# Fitting a helical minibinder to the loops of a Bacteroidota peptidase

This site on a peptidase from Bacteroidota poses a mixed chemical problem. Its loops display tryptophan rings among serines, backbone polar groups and charged side chains. A binder has to cover the rings while compensating for the hydrogen bonds that nearby polar groups lose when water is displaced.

The target sequence, possibly one domain of the enzyme: MKLISLLFIFCFLGCVNNSVEGFEKPFPVAAKMAMLKKKAIAAKAYCKANDMDLSTVILINMNIHSGLKRFVVWDFKKDTIMMEGLVTHGCGTSKWGSDESKTKPVFSNTPDSHCSSLGKYKIGERGYSSWGIHVKYLLHGLESTNNNALARTVVLHGWNAIPDYETYPDGISESWGCPAVSNDFMAALDSLLKKKANPVLLWIYK

The starting minibinder, 77 residues long: SRERRRLQLLMRVQEAFIDRLRENARLGIDDAETRQIGAQARSNFRDLEEAYLELKPSLSDADRARFEEIKRRLAAL

Predicted complex (target, then binder):
Amino acid sequence: MKLISLLFIFCFLGCVNNSVEGFEKPFPVAAKMAMLKKKAIAAKAYCKANDMDLSTVILINMNIHSGLKRFVVWDFKKDTIMMEGLVTHGCGTSKWGSDESKTKPVFSNTPDSHCSSLGKYKIGERGYSSWGIHVKYLLHGLESTNNNALARTVVLHGWNAIPDYETYPDGISESWGCPAVSNDFMAALDSLLKKKANPVLLWIYK
Amino acid sequence: SRERRRLQLLMRVQEAFIDRLRENARLGIDDAETRQIGAQARSNFRDLEEAYLELKPSLSDADRARFEEIKRRLAAL
């Protein structure tokens, strides 16, 4: 009886990456998880050294296509994704609200660039927003790459232009630099964040 | 279709800008940023209307109604 088909997992032989800049296609789940676990180790060490929350971190990989879930709320204790969603990046010189830079965002700390800024942020004060569910969190940039964020009014907020489902191969609406998420995702995120005694790290990287 | 998905993106963005402008009007806010949002909403509507008219014969009644509501809301601002 010869019915044992040795099915090679396509990820086993499909780990050939031709070193393309940025990610235009979805990652395999296992590869995404491996990258997140590595990043979470660095994030936890940073949070420990800087008296930040040791249960939760937000990890945003801007190499991921804007139509794919790239806003990750990571549970340090369980070492896994707690929740994930879509998030905007700044349009830069592209049209505000378009998806024109969905595979190739431009980053800058320059005032009025309309770009997102890479780096670690401390999630700060909760406030009112005219967007979405009318809740925002101020973002304090912790690196030279993003230290103008507070002055630039870069904030975490909800935006009803952002859906709860992946739109790939289309992108999502681009912002003026703020990380914006869907209204339902922001409501869940707000419930989590407003209970925290210590600042939560939000890390935007590529 | 890809064109229909693009129309959905354009409609979502336009609704979001109109919602922000309406909220700012409710709060009595008329600052430089609000005026920039208004200018962008009018510019975006031209792109949306062009895409809509190209697809109109094949659109559902729901999509047509959604576009007409966007148009009405923008004109009322």

All structures and binding effects here are computed, and none of these binders has been made or assayed. Each variant is compared with the parent, meaning the best design so far. Residues belong to the binder unless identified as the target's.

## 1. E23I

The replacement E23I, in helix 1, ranks worse than the starting design. E23 hydrogen-bonds to target Y128 and rests against target S130 and H134, whereas isoleucine finds no lasting partner. N24 also loses its hydrogen bond to target S130. A polar side chain with some reach probably suits this spot better than a branched hydrocarbon.

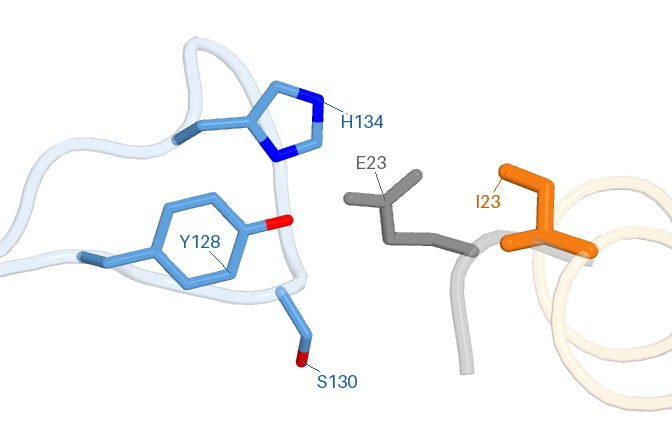
E23I, with the old side chain in gray, the new one in orange, and target Y128, S130 and H134 in blue. In every panel, a dashed line is a polar contact in that particular model; the text goes by what most predictions agree on, which may be fewer bonds.

## 2. Q40R

Q40R, in helix 2, comes out level with the parent. Glutamine lies against target W96. Arginine instead hydrogen-bonds to that residue's backbone, but brings its positive charge close to target K95. The new bond and the repulsion may offset each other, and Q40 stays.

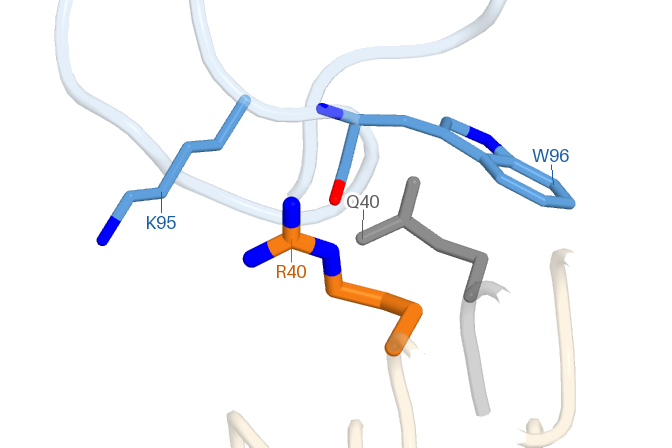
Q40R beside target K95 and W96.

## 3. Q36I

Q36I is a better predicted binder and becomes the parent. Both side chains at this helix 2 position lie against target W176, so the gain involves no new partner. A plausible explanation is that isoleucine covers the indole ring without the cost of stripping water from an amide.

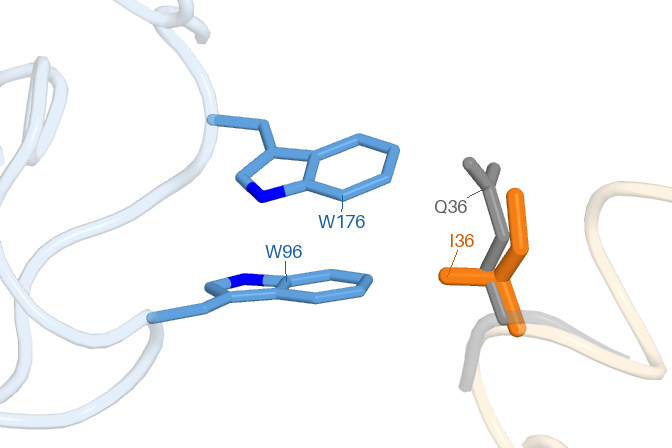
Q36I with target W96 and W176.

## 4. F17I

With F17I, the design falls behind in the prediction. From helix 1, phenylalanine reaches target W96 and W131. Isoleucine keeps only the former, and I37 also loses touch with target W96. The broad aromatic ring seems to fill the space among the tryptophans better than a smaller side chain can.

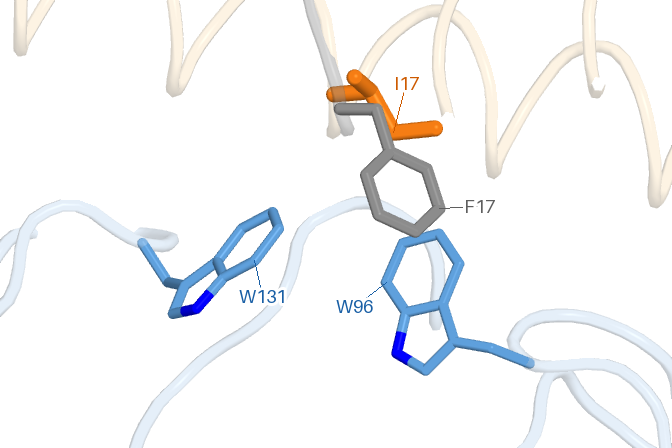
F17I with target W96 and W131.

## 5. R20Q

R20Q comes out ahead in the prediction and is carried forward with Q36I. Arginine at this helix 1 position leans on target S130 and W131. Glutamine keeps the tryptophan contact and hydrogen-bonds to the backbone of target S130 and G132.

The binder also shifts: N24 gains a bond to the backbone of target S130, while D19 loses its bond to target N160. The benefit could come from the new bonds, or from removing a long, charged side chain and letting the helix settle differently.

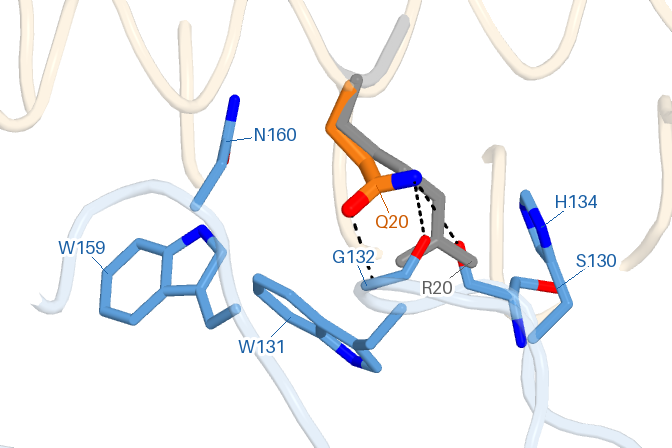
R20Q near target S130, W131 and G132, with the old binder laid onto the new pose.

## 6. I29W

I29W makes a poorer predicted binder. This loop position touches target Y128 and H134 with either side chain, so the contacts do not explain the loss. Tryptophan's bulk may simply be awkward for the loop to accommodate.

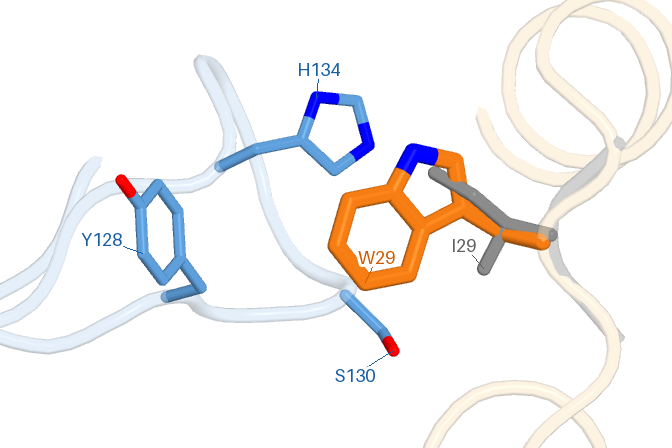
I29W with target Y128, S130 and H134.

## 7. I29V

I29V leaves the ranking essentially unchanged. Valine, shorter by a carbon, still meets target Y128 but no longer reaches target H134, which suggests that the latter contact contributes little. The parent keeps isoleucine.

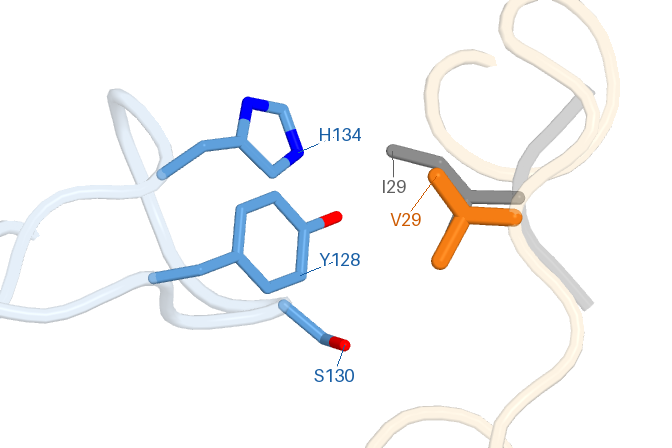
I29V with target Y128, S130 and H134.

## 8. R6Q

The R6Q variant ranks alongside the parent and is not adopted. In helix 1, R6 sits near the like charge of target K95, while glutamine hydrogen-bonds to target D99. The exchange looks favorable, but such interactions may be worth little where water screens charges and competes for hydrogen bonds.

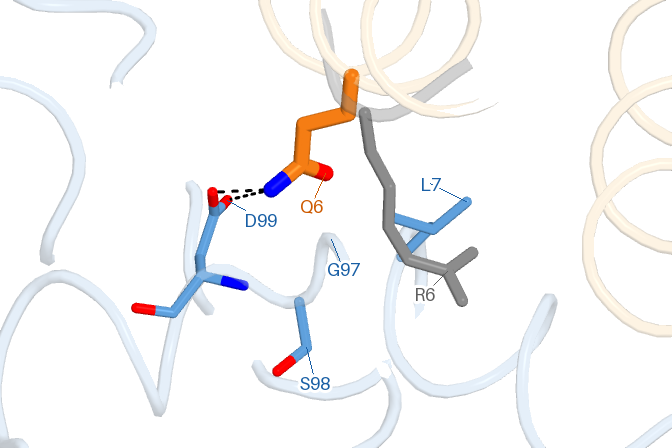
R6Q near target G97, S98 and D99, with the old binder superimposed on the new pose.

## 9. L27T

L27T makes no clear difference to the prediction. Leucine, in helix 1, only grazes target H134, and threonine has no persistent target contact. Elsewhere, R12 and D19 gain hydrogen bonds to target Y165 and N160 respectively, while V13 leaves target W96. These changes may balance out, and L27 remains.

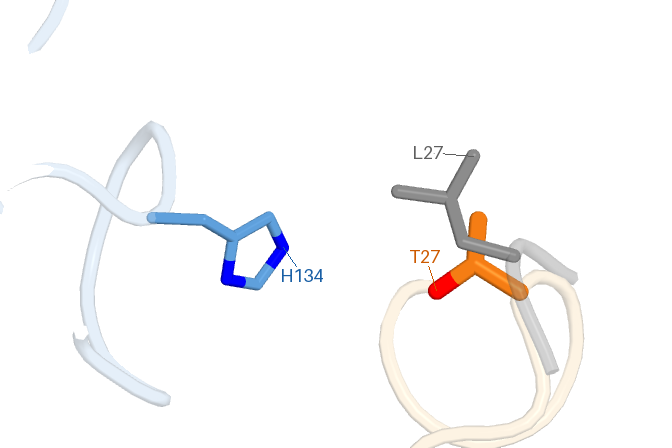
L27T beside target H134.

## 10. Q40S

Q40S roughly ties with the parent and is set aside. In this parent Q40 lies against target W176, a contact that serine preserves. Meanwhile, R5 moves its salt bridge from target D170 to target D99. Glutamine's full length appears unnecessary in this setting.

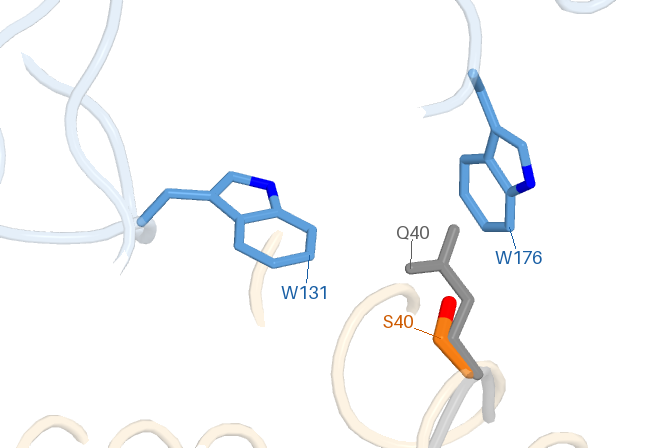
Q40S with target W131 and W176.

## 11. Q20N

Q20N ranks about the same as the parent, so glutamine stays. Asparagine reproduces the hydrogen bonds to the backbone of target S130 and G132, as well as the contact with target W131. This target loop seems to accept an amide at either length.

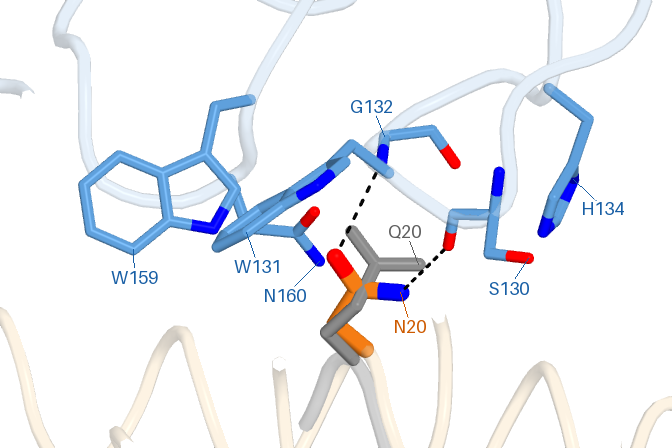
Q20N near target S130, W131 and G132.

## 12. N44H

N44H comes out far ahead in the prediction, making R20Q/Q36I/N44H the parent. Asparagine at this helix 2 position only brushes target W96, whereas histidine settles against it. The flat imidazole ring probably offers the indole a better surface than a small amide does.

Helix 1 adjusts too. L10 meets target W96, V13 moves from that residue to target S173, and R6 trades its proximity to target K95 for a hydrogen bond to the backbone of target G97. The large gain may reflect this wider rearrangement as well.

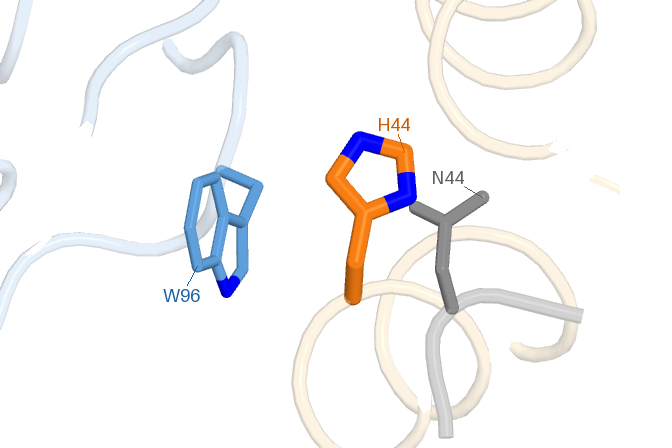
N44H beside target W96.

## 13. Q40E

Q40E ranks worse than the new parent. Q40 now nestles among target W96, W131 and W176, and glutamate retains only the last. E33 also loses its hydrogen bond to target S129 and its salt bridge to target K136. Arginine and serine were tolerated in earlier parents, so the likely problem is a negative charge in what is now a more enclosed aromatic setting.

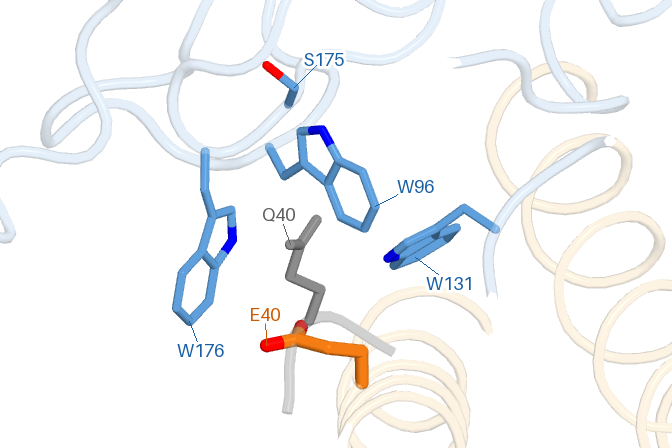
Q40E with target W96, W131, S175 and W176.

## 14. Q20S

Q20S neither gains nor loses appreciably, and the parent stands. Serine gives up the hydrogen bonds to the backbone of target S130 and G132 and the contact with target W131, merely skimming target W159 and N160.

This changes how variant 5 should be read. If those bonds can go without a clear penalty, at least in this parent, the benefit of R20Q probably owes more to removing arginine than to adding an amide.

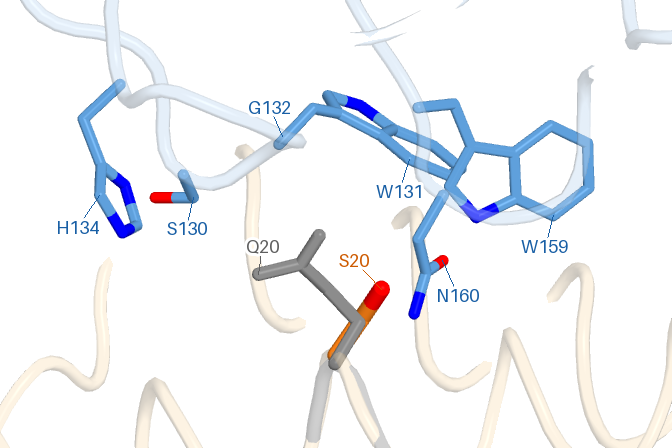
Q20S with target S130, W131, G132, W159 and N160.

## 15. H44L

H44L is a poorer predicted binder than the parent. Leucine still contacts target W96, but R6 loses its bond to the backbone of target G97, and E33 parts from target S129. Since both asparagine and leucine trail histidine, the ring's shape, perhaps together with its polarity, seems to matter more than hydrophobicity alone.

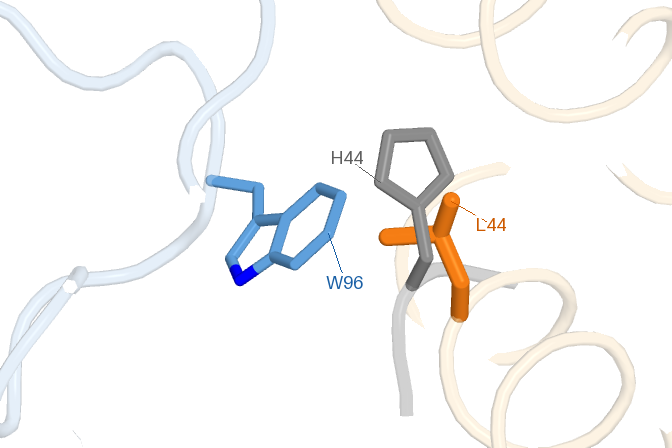
H44L beside target W96.

## 16. L27V

The prediction puts L27V behind the parent. Both side chains make only glancing contact with target H134, but E33 loses its salt bridge to target K136 and Q40 separates from target W96. Similarly branched threonine was neutral in an earlier parent, so the penalty may be indirect and depend on the rest of the design.

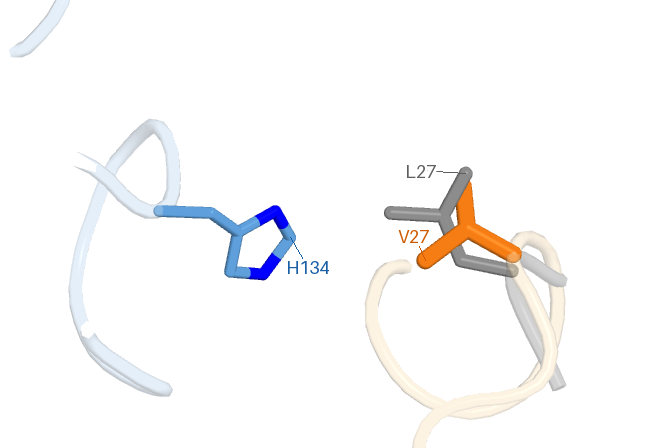
L27V beside target H134, with the old binder overlaid on the new pose.

## 17. E33G

E33G ranks worse. From helix 2, glutamate hydrogen-bonds to target S129 and the backbone of target S130, lies against target W131, and forms a salt bridge with target K136. Glycine keeps only a faint contact with target S130, and Q20 and T34 lose their bonds to that residue too. Dismantling this network probably explains the drop, although glycine may also loosen the helix.

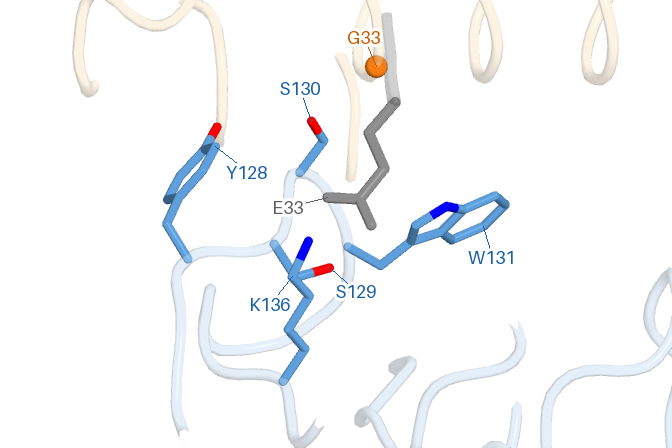
E33G with target S129, S130, W131 and K136.

## What this target wants from a binder

The best design overall is R20Q/Q36I/N44H. It ranks far better than the start, and its interface is predicted with confidence.

Its sequence: SRERRRLQLLMRVQEAFIDQLRENARLGIDDAETRIIGAQARSHFRDLEEAYLELKPSLSDADRARFEEIKRRLAAL

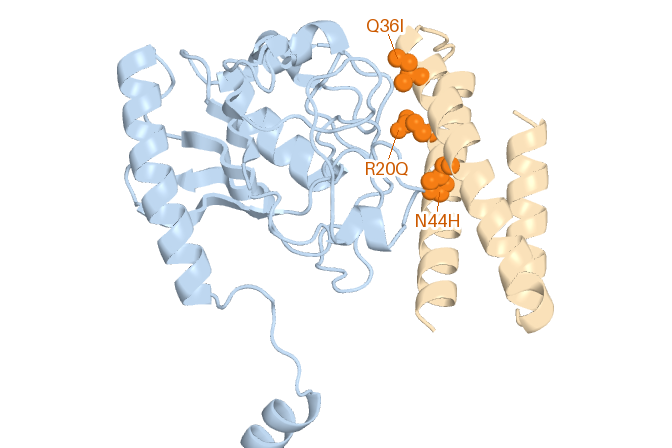
The final complex, with the target in pale blue, the binder in pale orange, and side chains that differ from the start as orange spheres.

The predictions favor covering the target's tryptophans with well-matched shapes: histidine at position 44 against target W96, isoleucine at 36 against target W176, and phenylalanine at 17 against target W131 and W159. Beside these, they favor glutamate at 33 for target S129, S130 and K136. Glutamate is also preferred to isoleucine at 23, as judged in the starting design.

Other positions allow more freedom. Position 20 does well with a neutral polar residue, whether glutamine, asparagine or serine, and position 29 accepts isoleucine or valine. Glutamine at 40 and leucine at 27 are reasonable choices, although each had an equally ranked alternative in an earlier parent.

The predictions argue against arginine at 20, tryptophan at 29, glutamate at 40 and valine at 27. They also disfavor removing the side chain at 33, or exchanging the rings at 17 and 44 for branched aliphatic groups.